Fitting a helical minibinder to a TM2 domain-containing protein

A surface that mixes oily and polar groups poses a chemical problem: a binder must cover the hydrocarbon without stranding groups that were hydrogen-bonded to water. The site on this TM2 domain-containing protein from Bacteroidota was such a surface, with leucines and aromatic rings lying near hydroxyls, amides and charges.

Target sequence: MDTNKLLAYESRKANPTTIWLLFLFLGWSYGSLDKMGKQIFYYLTLGGLGFWALIRLFTLHGSIKEYNRGVAEQVGLNEEEMFTLNLI

The starting binder, a 77-residue minibinder, laid two helices along the site.

Starting sequence: NPHHSPFHFALMFFLAPMEEALQQNLEDNQNYIRLLRRMIRREPSEESRALRRMLRRARRNVRLLRRAIRRIIAALA

In silico complex, binder last:
């Protein structure tokens, strides 16, 4: 794999670990303060916030992967390189 | 019995897919670490500096993900 292409990819890609940890951290703080049941009940009673979180939970991985696949193609990574990065 | 409560079902429905997503992210970071180590062995010292920074970030991600996964597993127990 070409180091310069990888560096270009890294500068432009969406960061899956950061996005997932922010998603978890923003939603998890009440769980550490009280019972897990109250944490989940709070999300469910908020309705709209819980609904969007649930949709995001099931769609976020694919969205990040598709975005990063586009970045990899733009910087010129080939199919083997993209497979190595788990983009395909 | 806790595994029959509505809160238990809601907890499992939400947290189990979250754990799966974090486990996949962890595996991706571990594969990336292996790639970076191979590239560092082959690169001139200047470019290997940038690769080593990326390696340190990936290792940090693994630690953070393992921490988050342990919290979820404990919550599901």

All structures and binding changes here were computed, and none was measured at the bench. Each mutant carried one replacement and was compared with the baseline, the best design up to that point.

The first mutant replaced Q with R at position 24, in the binder's first helix, where glutamine only grazed the target's H61 and N86. Predicted binding held about steady. Arginine brushed H61 alone, and the binder's L35 slipped off the target's M1. So marginal a contact probably mattered little, and Q24 stayed.

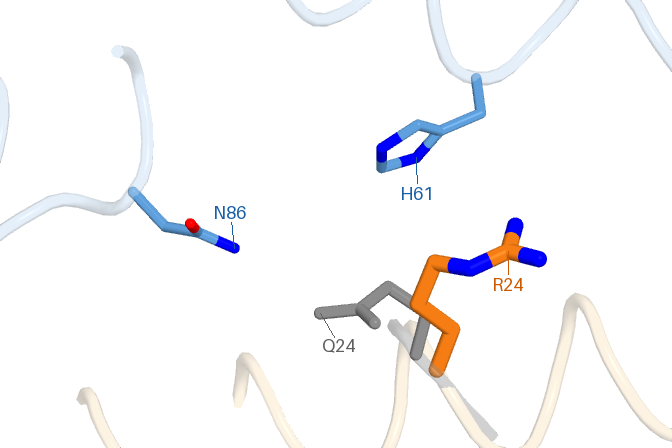
Q to R at position 24 near the target's H61 and N86, with the old side chain gray, the new one orange and target residues blue. In every panel, a dashed line is a polar contact in that particular model; only those that persist from model to model count as bonds in the text.

In the second helix, the binder's M54 lay against the target's L6, L7 and E10. After M to R at position 54, predicted binding was sharply reduced. The binder could no longer be placed with confidence. Arginine might have paired with E10, but putting a charge beside the leucines plausibly cost more. The baseline kept M54.

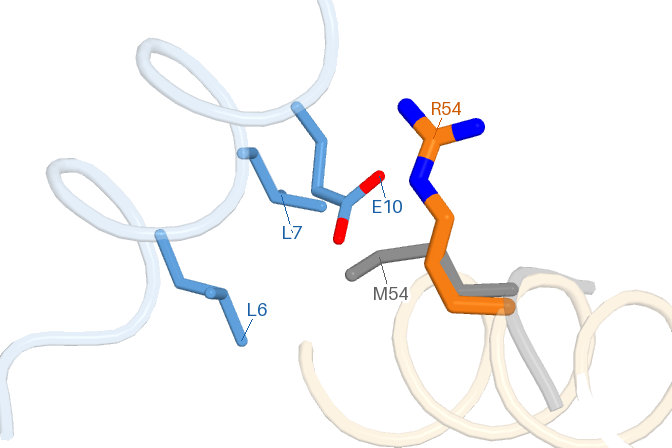
M to R at position 54, with the target's L6, L7 and E10.

F to A at position 7 removed a first-helix ring that had no consistent contact with the target. The affinity prediction came back essentially flat. Alanine made no lasting contact either, and the binder's L35 again left the target's M1. The ring appeared to contribute little, but with no gain the replacement was not kept.

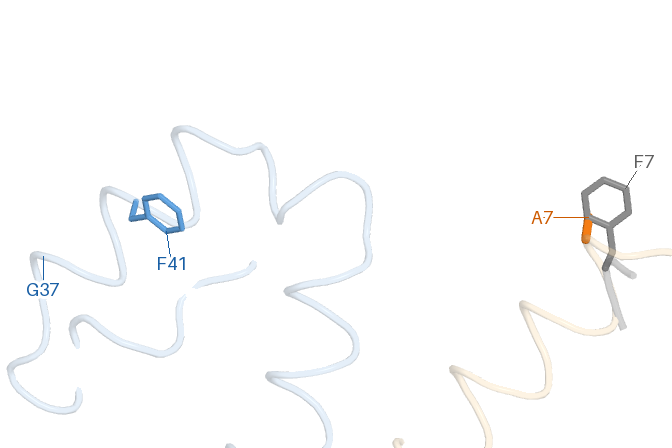
F to A at position 7, with the target's G37 and F41.

The binder's A50, in the second helix, rested on the target's L7. Swapped into the baseline, A to V at position 50 impaired modelled binding. The resulting pose was uncertain, so its contacts could not be read. Valine's branch may have crowded a gap sized for a methyl group, and alanine remained.

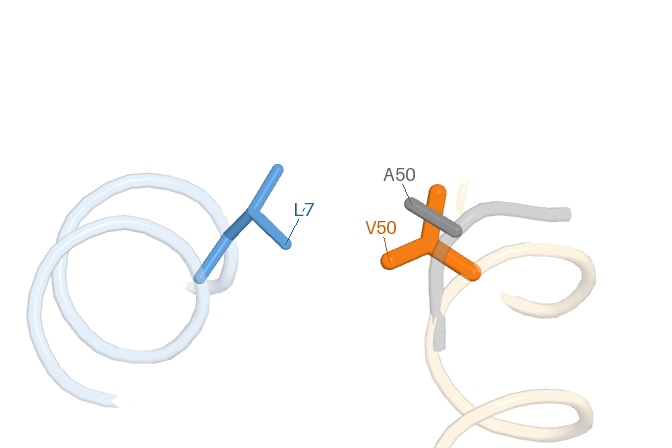
A to V at position 50, with the target's L7.

Next came D to L at position 28, where the first-helix aspartate hydrogen-bonded to the target's N86. Binding dropped in the prediction. No dependable pose emerged, but a leucine side chain cannot hydrogen-bond, so losing the link to N86 was a likely cause. D28 was retained.

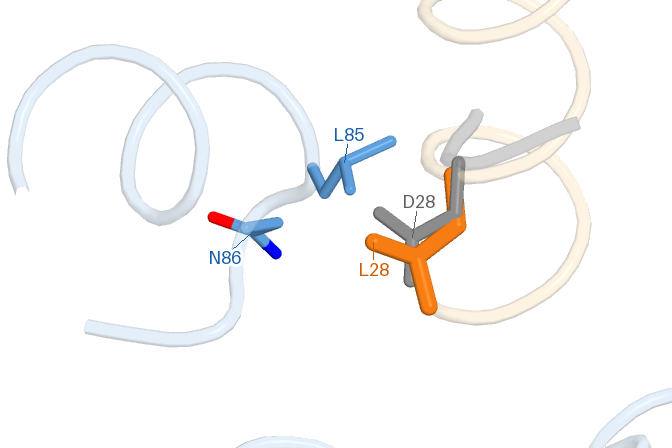
D to L at position 28, with the target's L85 and N86.

The binder's L64 reached from the second helix to the target's L21. Following L to V at position 64, computed binding was reduced. Here too the binder's placement was doubtful. Valine is shorter and less comfortable in a helix, and either could have loosened the contact. Leucine stayed.

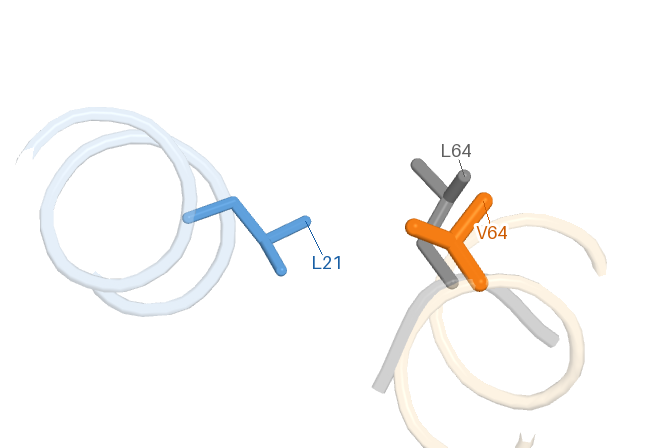
L to V at position 64, with the target's L21.

N to D at position 61 altered a second-helix residue that sat against the target's T17. Predicted affinity went up, and this mutant became the baseline. Aspartate kept that contact and added a hydrogen bond to the target's N15, although the binder's N25 lost its bond to T17 and its L35 left the target's M1. A carboxylate is a strong hydrogen-bond acceptor with nearly the shape of the amide it replaced, which probably suited this polar patch.

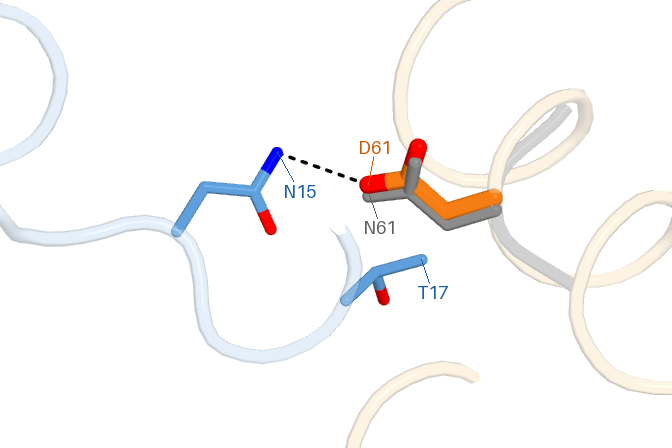
N to D at position 61, with the target's N15 and T17.

The binder's M54 still touched the target's L6, L7 and E10. Introduced into the new baseline, M to I at position 54 boosted predicted binding and was carried forward. Isoleucine touched only E10, while the binder's N25 regained its hydrogen bond to the target's T17. Reduced local contact did not explain the gain; perhaps a compact, less flexible hydrophobe let the helices settle better.

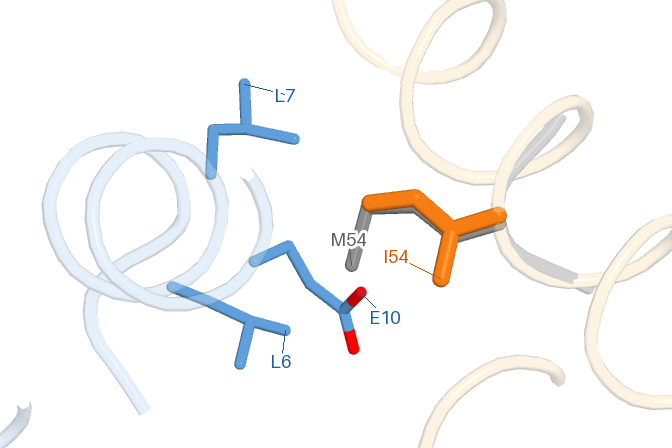
M to I at position 54, with the target's L6, L7 and E10.

Another mutant tried P to N at position 17, where a first-helix proline met the target's L57 and F58. Modelled binding rose, and the baseline took on N17. Asparagine kept the same partners, and the binder's F13 now reached the target's F58 as well. Proline lacks the backbone NH that helices use for hydrogen bonding, so restoring it with a modest, neutral residue may have eased the helix into place.

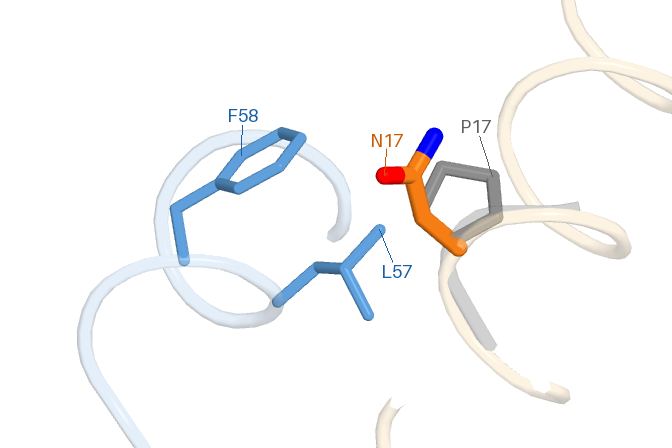
P to N at position 17, with the target's L57 and F58.

The binder's M39, in the first helix, spanned the target's M1, T3 and L6. With M to I at position 39, predicted binding fell. Isoleucine touched only M1, suggesting that methionine's length and flexibility were needed to reach the others. The replacement that had helped at position 54 did not transfer, and M39 stayed.

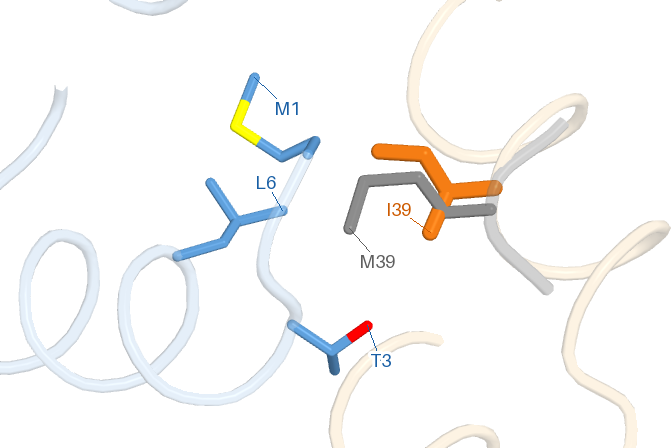
M to I at position 39, with the target's M1, T3 and L6.

N to E at position 17 changed the binder's asparagine lying against the target's L57 and F58. The affinity prediction moved down. Glutamate touched the same residues, so the likely penalty was a charge held against hydrocarbon, partly shielded from water. Asparagine was kept.

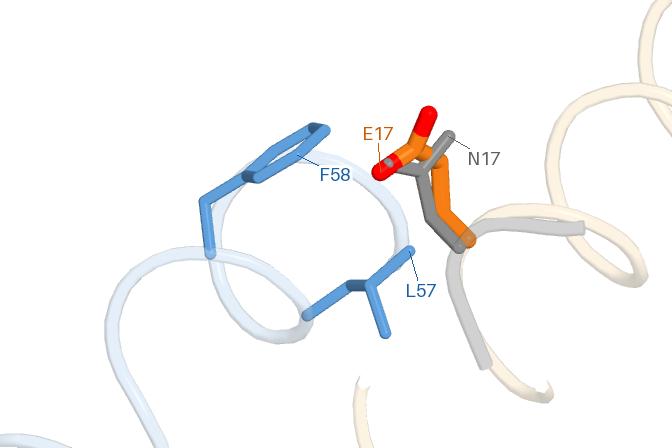
N to E at position 17, with the target's L57 and F58.

The binder's D61 hydrogen-bonded to the target's N15 and leaned on T17. Placed in the baseline, D to R at position 61 severely impaired computed binding. Arginine touched both residues but lost the bond and brought its positive charge near the target's K13. The binder's N25 traded its bond to the target's P16 backbone for one to the T17 backbone, and the binder's L22 left the target's W20. Repulsion and bulk probably unsettled the region, and D61 remained.

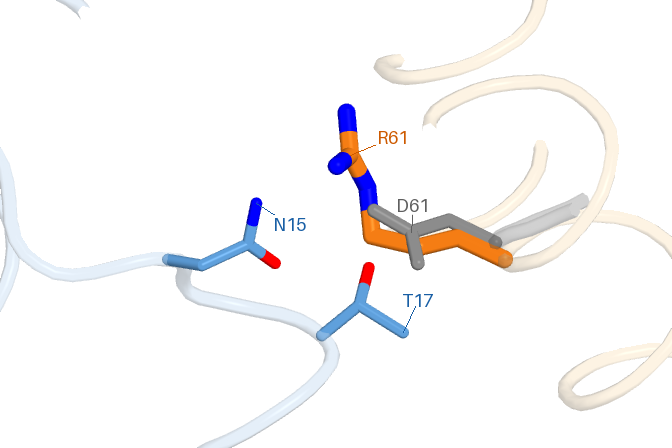
D to R at position 61, with the target's N15 and T17.

Next was F to W at position 14, a first-helix ring by then nestled among the target's F23, A53, L54 and L57. Binding declined in the model. Tryptophan gained L24 but lost A53, as though the larger ring had to shift to fit. The baseline kept phenylalanine.

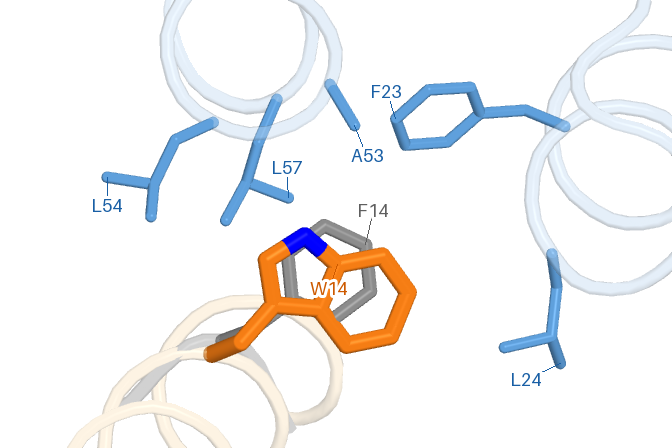
F to W at position 14, with the target's F23, L24, A53, L54 and L57.

The binder's N17 still faced the target's L57 and F58. After N to F at position 17, predicted binding was greatly reduced. The ring touched those same oily residues, so the contacts alone did not explain the fall. There may have been too little room for it, and N17 stayed.

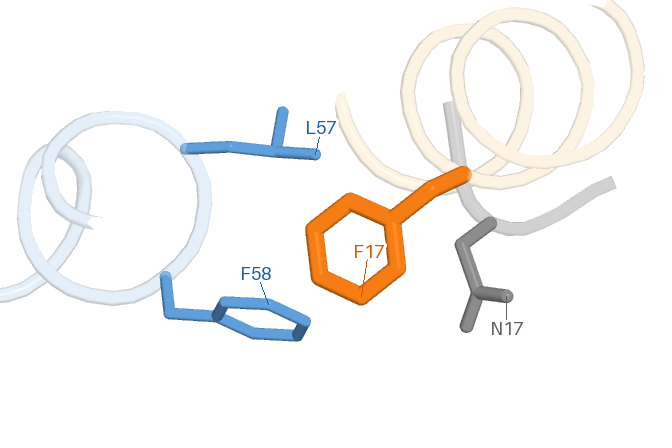
N to F at position 17, with the target's L57 and F58.

I to Q at position 54 put an amide where the binder's isoleucine touched the target's E10. Predicted affinity went steeply down. Glutamine still touched E10 but formed no hydrogen bond with it. As with arginine, a long polar side chain seemed ill suited to a spot flanked by leucines, and isoleucine was retained.

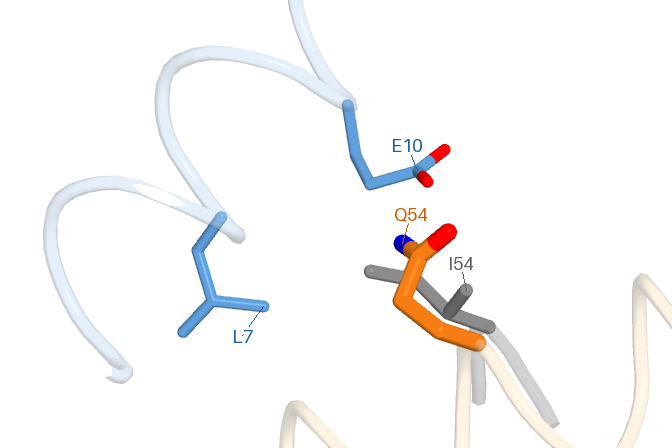
I to Q at position 54, with the target's L7 and E10.

The same isoleucine, against the target's E10, was then changed from I to S at position 54. This replacement weakened modelled binding, though less than glutamine had. Serine did hydrogen-bond to E10, but that apparently could not repay the lost hydrophobic bulk. I54 stayed.

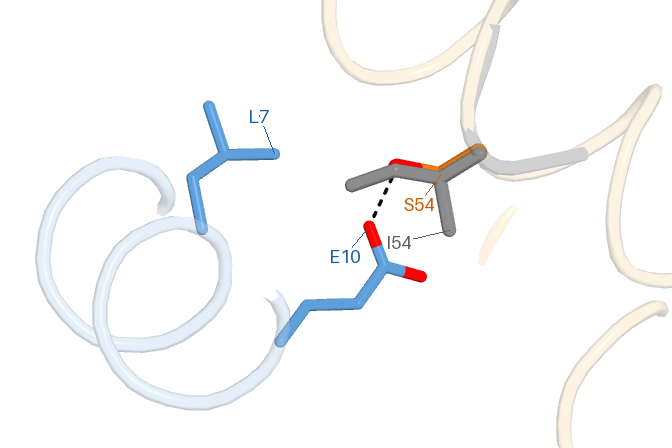
I to S at position 54, with the target's L7 and E10.

A further mutant tried N to D at position 25, where the first-helix asparagine lay on the target's P16 and hydrogen-bonded to both its backbone and T17. Predicted binding dropped. Aspartate touched both residues and kept the bond to T17 but lost the one to P16. That backbone carbonyl needs a donor, which an amide supplies and a carboxylate cannot, so this was the likely cause. N25 was kept.

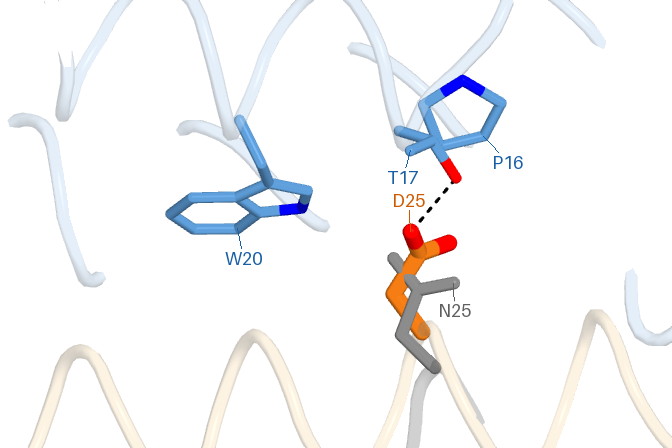
N to D at position 25, with the target's P16, T17 and W20.

The best design overall combined N to D at position 61, M to I at position 54 and P to N at position 17. It was predicted to bind far better than the start, with a confidently modelled interface.

Final sequence: NPHHSPFHFALMFFLANMEEALQQNLEDNQNYIRLLRRMIRREPSEESRALRRILRRARRDVRLLRRAIRRIIAALA

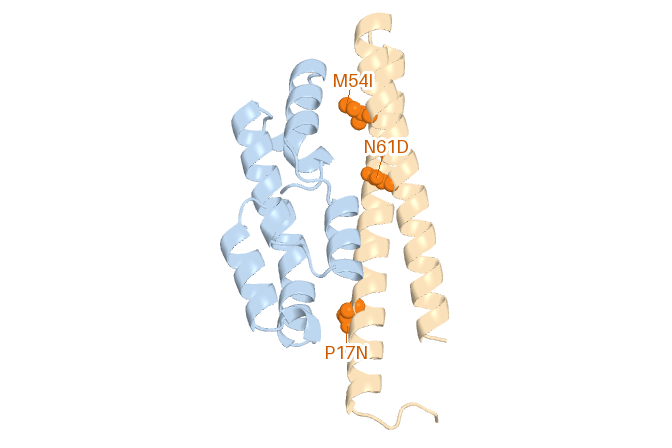
The final complex, with the target pale blue, the binder pale orange and side chains that differ from the start as orange spheres.

Taken together, the predictions favored fitted hydrophobes over the target's oily face around W20, F23, L54, L57 and F58. The binder's F13, F14, M18, A21 and L22 covered it, though among these only position 14 was varied, and there phenylalanine beat tryptophan. At neighboring position 17, modest, neutral asparagine was preferred to proline, glutamate or a large ring.

At the polar patch, the predictions favored a donor amide at binder position 25 for the target's P16 backbone and a short acid at 61 for its N15, with the binder's L64 covering the target's L21 nearby. The binder's D28 bonded to the target's N86, while the untested binder residues N29, Y32 and E43 bonded to the target's T17, E10 and T3, respectively.

Along the target's first helix, the predictions favored a long, flexible methionine at binder position 39, a small alanine at 50 and a compact hydrophobe at 54. They argued most strongly against long polar side chains at 54, aromatic bulk at 17 and a positive charge at 61, close to the target's K13.